# Editing a nanobody against a periplasmic mercury ion-binding protein

The target, a periplasmic mercury ion-binding protein from Alphaproteobacteria: MAAPQQARIEVSELFCPSCPLIAAQAVKSIDSVEIIEGDYDQDAETIVFLVSFDDAVTNAEEIADAPFEYGYPGRVLEMLTGS

The starting binder, a 126-residue nanobody: QVQLVESGGGLVQAGGSLRLSCAASGRTDSIIFMGWFRQAQGKEREFVATIRIKRGRTYYTNSVKGRFTISRDDATNTVYLQMNSLKPEDTAIYYCAALVLPNGGGPLAEEAYDYWGQGTQVTVSS

Predicted complex (target, then binder):
Amino acid sequence: MAAPQQARIEVSELFCPSCPLIAAQAVKSIDSVEIIEGDYDQDAETIVFLVSFDDAVTNAEEIADAPFEYGYPGRVLEMLTGS
Amino acid sequence: QVQLVESGGGLVQAGGSLRLSCAASGRTDSIIFMGWFRQAQGKEREFVATIRIKRGRTYYTNSVKGRFTISRDDATNTVYLQMNSLKPEDTAIYYCAALVLPNGGGPLAEEAYDYWGQGTQVTVSS
């Protein structure tokens, strides 16, 4: 099988200590998604997740939308080609 | 500790405009976000727009982008919602809300907001 797809997902407005953890929980709730790393910027109040996912199951935009259920804006920063 | 008073609602023809106001009083220096939610008859209350008070960043639900503008007047602690190109689907009770206490919810979720106004009716006739 081809390697899983990867994307960088930015989640914003993380103005509280627990906000990044809730954002991560939302992202992980999407089927097939694994968080490879998270780059939290406390001053910008953002986290950038590097995620892998099965593009037969989900897509980057669905992953970026997951934090919205908890009130956090999300967006796809970039799609990464498989290696 | 924060009181919110809405005004500006009313009856308007489709295609018309209204400007809602929300005046905050009390401990207003602690407000992180002020925003608007609306509830149509028989539906759940939904997010409309919010503004990050100190940074000025704004967010809108998709159905109002390009038609509604949220803004703030720092001198009067008042937030405005300019509603243009109104549609019958915009008919609802509009609620002002303030997010003061960080509680793990983000500014697009109504559960994150601590203080609420009593609402103002907006009715858009065809």

The site had an acidic side, formed by target E13 and E45, and a largely aromatic side, formed by target F15 and the stretch from F68 to P73. The binder's CDR2 met the acidic side with R52, R55, R57 and Y59, while F33 of CDR1 lay against target E13 and F15. CDR3 covered target F15 with L99 and P102, made backbone hydrogen bonds to target Y70, G71 and Y72, and set L108 against target F68, G71 and P73.

Numbering runs sequentially along each chain rather than by an antibody scheme, and all edits were to the binder. The structures and outcomes are all model predictions, untested by experiment.

## Trial 1: R55→F

In the R55→F variant, the binder's predicted hold on the target was about the same. The CDR2 arginine had packed and formed a salt bridge with target E45, which phenylalanine only grazed. Binder R57 picked up a bridge to E45, perhaps compensating, while R52 lost its bridge to target E13. The starting design remained the current lead.

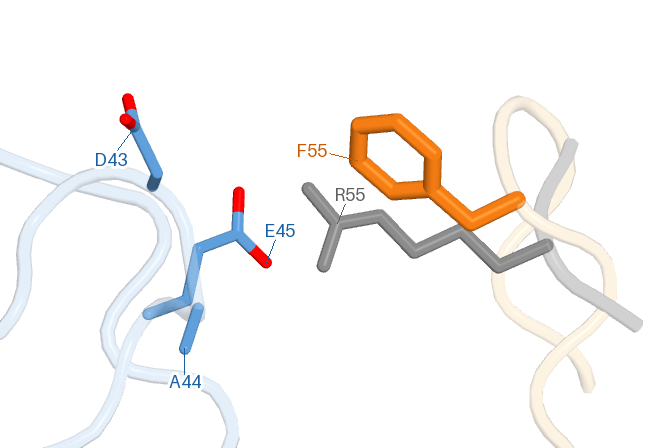
R55→F near target D43, A44 and E45, with the old side chain gray, the new one orange and target residues blue. Dashes in these pictures mark polar contacts in a single prediction; only those that persist from model to model count as bonds in the text.

## Trial 2: F33→N, G105→Y, G106→V

Judged against the current lead, F33→N, G105→Y and G106→V gave weaker predicted binding. The variant could not be placed reliably, so only the old contacts offered clues. It gave up the ring lying on target E13 and F15, and added bulk at two CDR3 glycines, of which G106 had bonded backbone to backbone with target Y70. No single edit could be blamed.

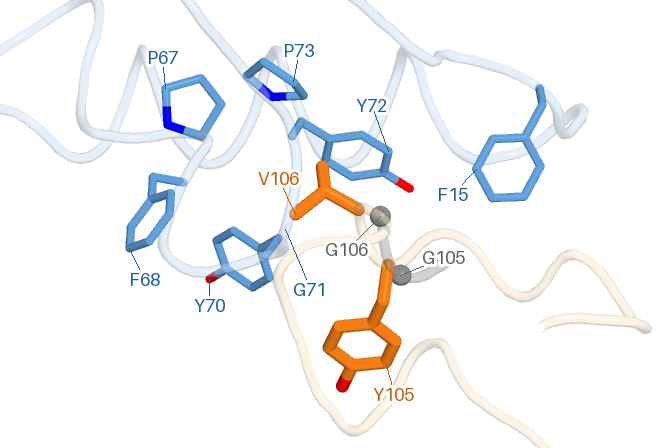
G106→V and G105→Y, overlaid on the earlier design's pose, near target Y70, G71 and Y72.

## Trial 3: I32→W, Y59→D, G104→S

Spread over all three CDRs, I32→W, Y59→D and G104→S weakened predicted binding. No dependable pose emerged. Binder I32 had only brushed target F15, and G104 had bonded to target Y72 through its backbone. Y59 had hydrogen-bonded to target E13 and packed against it and P73, so an aspartate there may have traded a useful ring for charge repulsion.

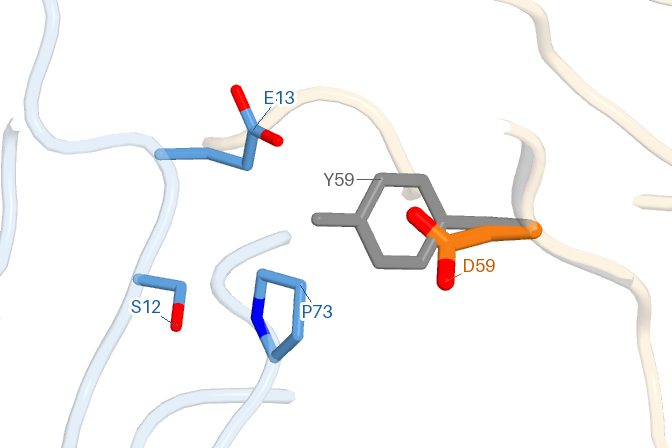
Y59→D, overlaid on the earlier design's pose, near target S12, E13 and P73.

## Trial 4: L108→I

The short version for L108→I: binding was predicted to be worse. This CDR3 leucine had rested on target F68, G71 and P73, with a main-chain hydrogen bond to G71, and the isoleucine variant had no clear placement. Isoleucine is similarly hydrophobic but branches closer to the backbone, which suggested that shape mattered here.

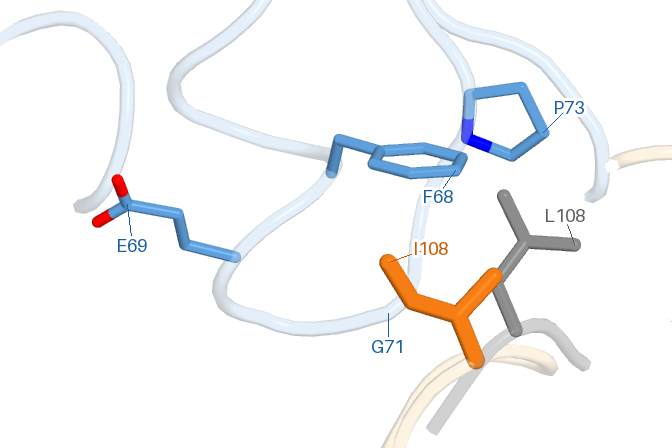
L108→I beside target F68, G71 and P73.

## Trial 5: R57→N, G105→F

When the binder took on R57→N and G105→F, its predicted engagement with the target was greatly enhanced. At position 57, a hydrogen bond replaced the salt bridge to target E13. Where G105 had scarcely reached the target, phenylalanine packed against Y70, and binder P102 also gained contact with target C16. The added aromatic packing was a plausible cause, though neither edit was tried alone. This variant became the current lead.

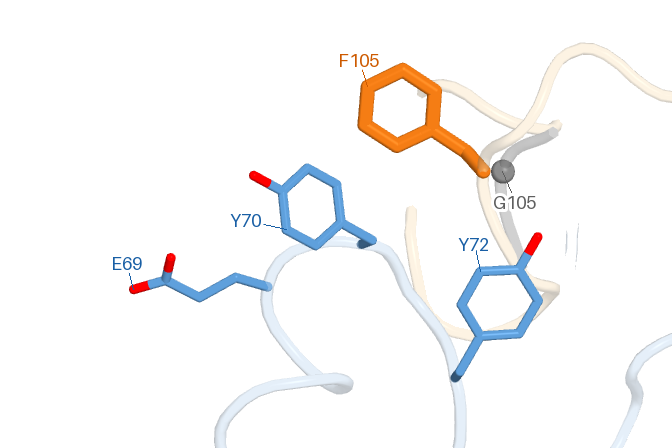
G105→F beside target E69, Y70 and Y72.

## Trial 6: R52→S, G104→T

In the variant with R52→S and G104→T, the binder's modelled hold was much weaker. R52 had formed salt bridges with target E13 and E45, whereas serine made no lasting contact. T104 kept the backbone bond to target Y72. Binder P107 gained packing on target F15, but I32 and P102 lost theirs on target F15 and C16, respectively. Losing the charge between the glutamates probably hurt, although the threonine may have too.

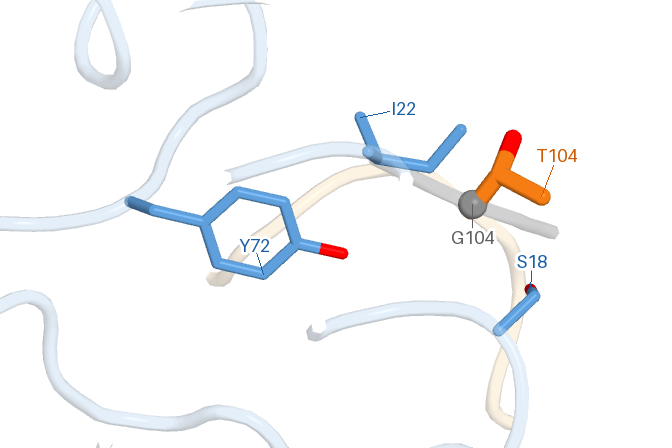
G104→T near target S18, I22 and Y72.

## Trial 7: F105→L, L108→I

Against the current lead, F105→L with L108→I sharply diminished predicted binding. The pair removed the ring on target Y70 and repeated the isoleucine that had already fared poorly beside target F68, G71 and P73. The pose was too uncertain to show new contacts.

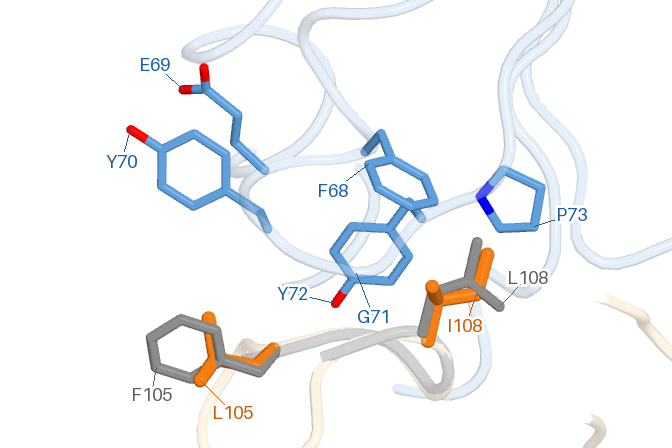
L108→I and F105→L near target F68, Y70, G71 and P73.

## Trial 8: P107→T

In CDR3, P107→T greatly weakened computed binding. Proline had packed against target E13, and the threonine variant found no convincing pose. Because proline restricts its own backbone, it may have held its neighbours G106 and L108 in position for their hydrogen bonds.

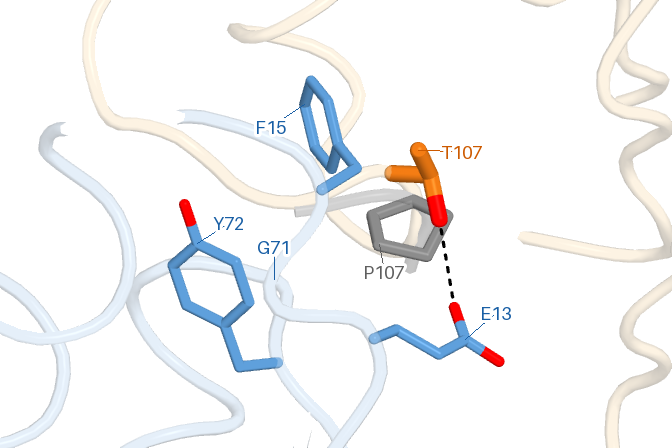
P107→T among target E13, F15, G71 and Y72.

## Trial 9: R55→K, P102→E, G104→P

In brief, R55→K, P102→E and G104→P gave much worse predicted binding. K55 kept the salt bridge to target E45 but lost the packing there, along with the lead's hydrogen bond to the target D43 backbone. E102 still touched target F15 but no longer C16, and P104 retained the backbone bond to target Y72. Binder I32 also lost its packing on F15. These losses may have added up.

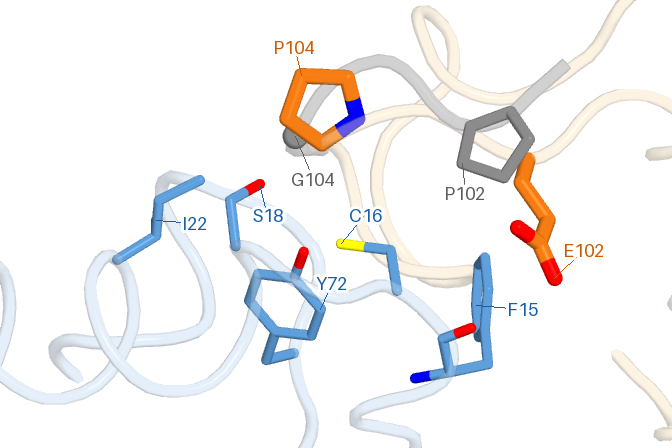
G104→P and P102→E near target F15, C16, I22 and Y72.

## Trial 10: G106→D

With G106→D, the binder's expected engagement was severely impaired. Glycine had made a main-chain hydrogen bond with target Y70, and the variant could not be positioned with confidence. Such a close approach may leave no room for a side chain, which would also fit the earlier valine variant.

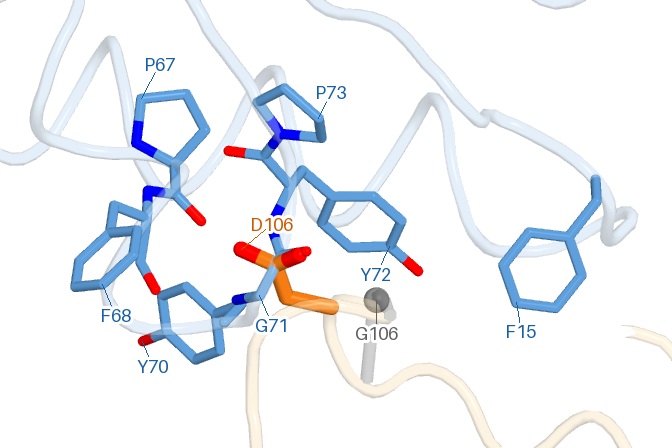
G106→D, overlaid on the earlier design's pose, near target Y70, G71 and Y72.

## Trial 11: N103→K

In the N103→K variant, the binder's predicted hold was stronger. Neither residue at this CDR3 position touched the target consistently. Binder P107 gained packing on target F15, while I32 lost its own there and P102 came off target C16. The contacts did not explain the gain. K103 was carried forward in the current lead.

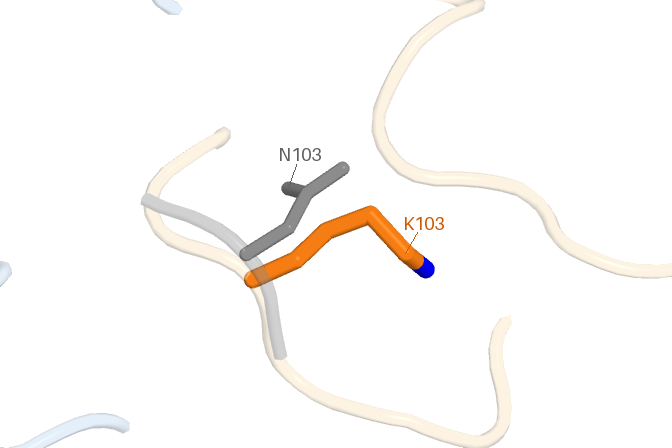
N103→K, with no target residue near enough to be drawn.

## Trial 12: N57→T, Y59→L, L99→F

Compared with the current lead, N57→T, Y59→L and L99→F gave far poorer modelled binding. N57 and Y59 had hydrogen-bonded to target E13, and L99 had lain against target F15. Leucine cannot replace a tyrosine hydroxyl, but with no trustworthy pose and several edits at once, the cause stayed open.

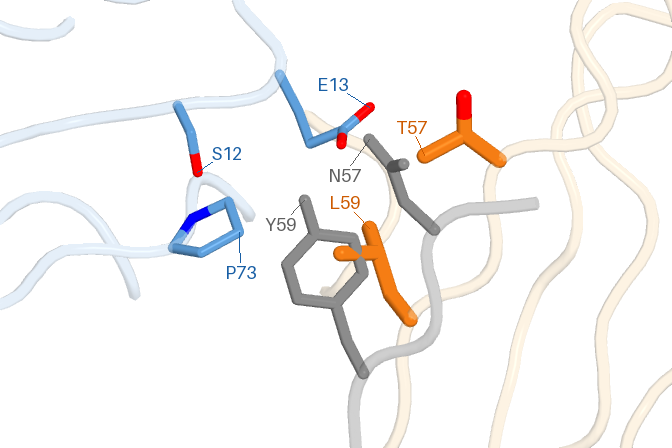
Y59→L and N57→T near target S12, E13 and P73.

## Trial 13: F33→L, G104→I

In CDR1 and CDR3, F33→L and G104→I greatly weakened predicted binding. L33 stayed on target F15 but lost E13, and I104 preserved the backbone bond to target Y72. New contacts from binder R55 to the target A44 backbone and from P107 to target P73 did not rescue it. Either the lost ring or the bulk at 104 could have been responsible.

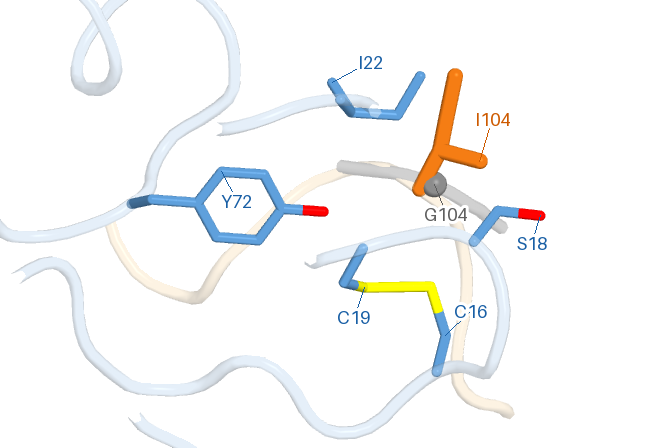
G104→I near target C16, S18, C19, I22 and Y72.

## Trial 14: F33→W, R52→W, R55→E

The short version for F33→W, R52→W and R55→E: far worse predicted binding. The model gave no reliable pose. The edits enlarged the ring over target E13 and F15, removed the arginines paired with the target's glutamates, and put a negative charge where R55 had met target E45. Crowding and repulsion were both plausible.

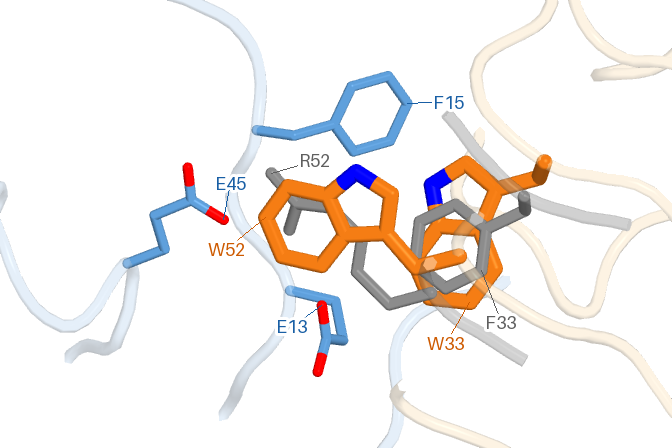
R52→W and F33→W near target E13, F15 and E45.

## Trial 15: G104→P, F105→L, L108→F

Once the binder took on G104→P, F105→L and L108→F, its computed engagement was badly impaired. P104 met target I22 and gave up the bond to target Y72, which passed to the backbone of L105, itself still against target Y70. F108 kept leucine's contacts and added Y72. Nothing in these contacts accounted for so large a drop.

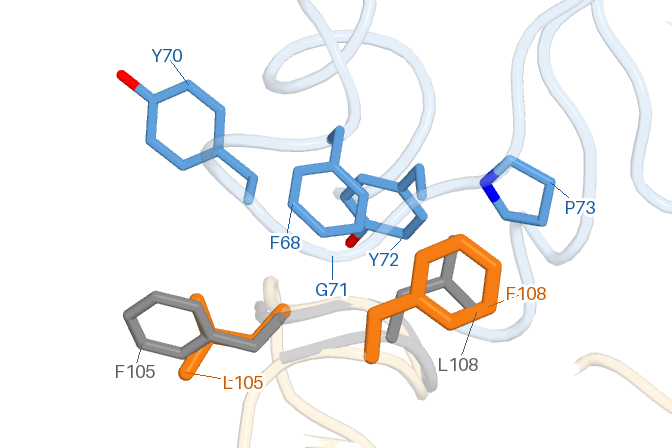
L108→F and F105→L beside target F68, Y70, G71, Y72 and P73.

## Trial 16: N57→S

In the N57→S variant, the binder's modelled hold was weaker. Both side chains hydrogen-bonded to target E13, so the contacts showed no obvious reason. The longer amide may have offered better geometry.

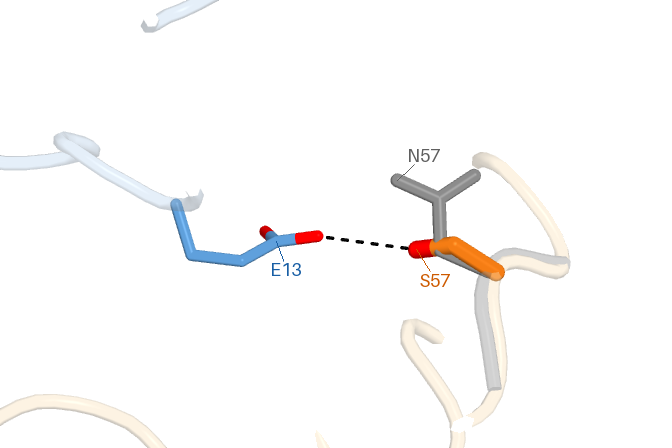
N57→S beside target E13.

## Trial 17: G104→L

Judged against the current lead, G104→L diminished predicted binding. Leucine kept the backbone bond to target Y72 and added packing on target I22, while binder R55 lost its packing on target E45. Every variant that replaced G104 had fared worse, suggesting that the loop benefited from glycine's small size or backbone freedom, although only this trial isolated the position.

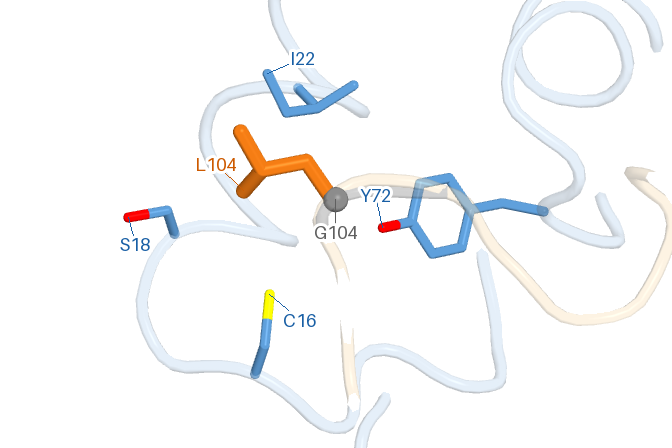
G104→L near target C16, S18, I22 and Y72.

## Trial 18: F33→Y, L101→N, P102→K

Across CDR1 and CDR3, F33→Y, L101→N and P102→K strengthened predicted binding. Tyrosine preserved the ring packing on target E13 and F15 and added a hydrogen bond to E13, whose carboxylate is a natural partner for a hydroxyl. K102 lay against target F15 and C16, where proline had by then reached only F15. Position 101 made no persistent contact before or after. The credit could not be divided, and all three edits entered the current lead.

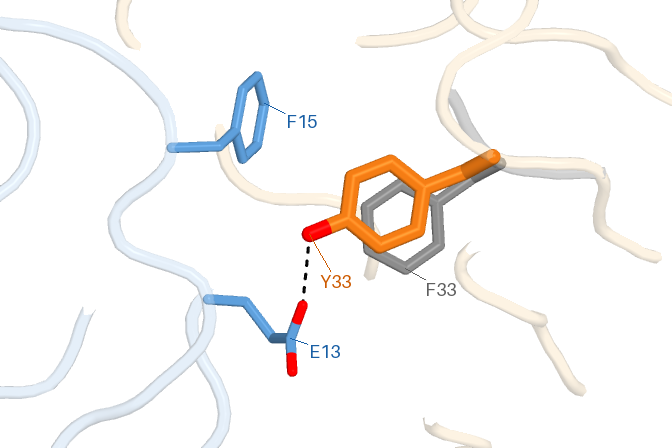
F33→Y beside target E13 and F15.

## Trial 19: L108→T

In short, L108→T made predicted binding much worse. Threonine kept the packing on target F68 and G71 and the main-chain bond, and even added a hydrogen bond to the G71 backbone, but it lost target P73. Taken with the isoleucine and phenylalanine variants, this pointed to a preference for leucine's particular nonpolar shape.

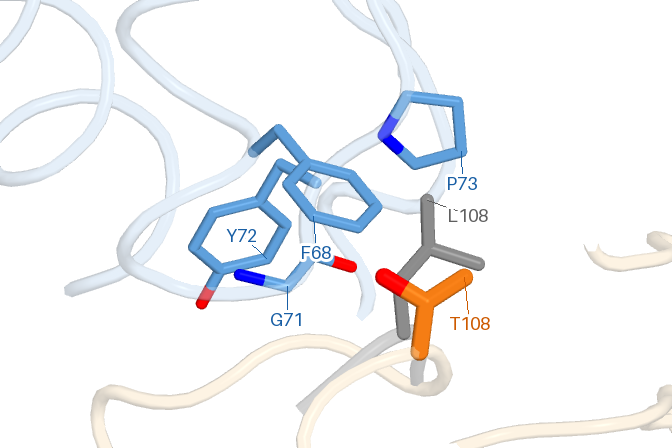
L108→T beside target F68, G71, Y72 and P73.

## The final design

The best design was that of trial 18, predicted to bind far better than the start. It carried F33→Y, R57→N, L101→N, P102→K, N103→K and G105→F, and its interface was modelled with confidence.

Its sequence: QVQLVESGGGLVQAGGSLRLSCAASGRTDSIIYMGWFRQAQGKEREFVATIRIKRGNTYYTNSVKGRFTISRDDATNTVYLQMNSLKPEDTAIYYCAALVNKKGFGPLAEEAYDYWGQGTQVTVSS

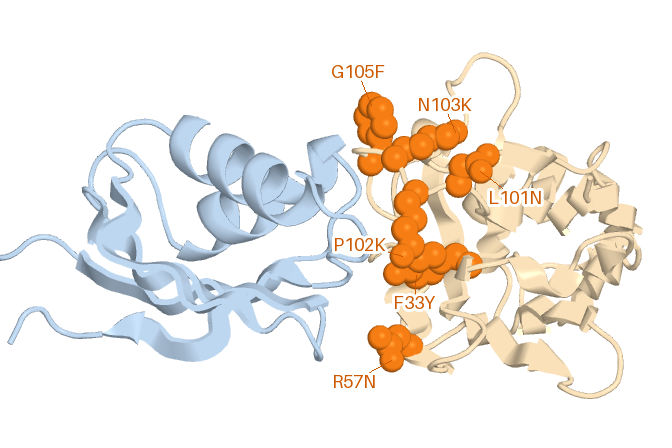
The final complex, with the target pale blue, the binder pale orange and the side chains that differ from the start as orange spheres.

## What this target wants from a binder

On the acidic side, the predictions favored hydrogen-bond donors at binder Y33, N57 and Y59 around target E13, with R52 bridging target E13 and E45. Binder R55 also engaged E45, though phenylalanine was tolerated there while R57 was present.

On the aromatic side, they favored binder Y33, L99 and K102 over target F15, a phenylalanine at 105 against target Y70, and leucine at 108 against target F68, G71 and P73. They also favored keeping binder G104, G106 and P107, probably to preserve the shape behind CDR3's backbone hydrogen bonds. Lysine at 103 helped without a direct contact.

The clearest things to avoid, each predicted from a single edit, were serine at 57, leucine at 104, aspartate at 106, threonine at 107 and a β-branched residue at 108. Combined edits also argued against removing R52 or facing the target's glutamates with acidic side chains. An extra contact was not enough to improve predicted binding when it cost the binder G104 or L108.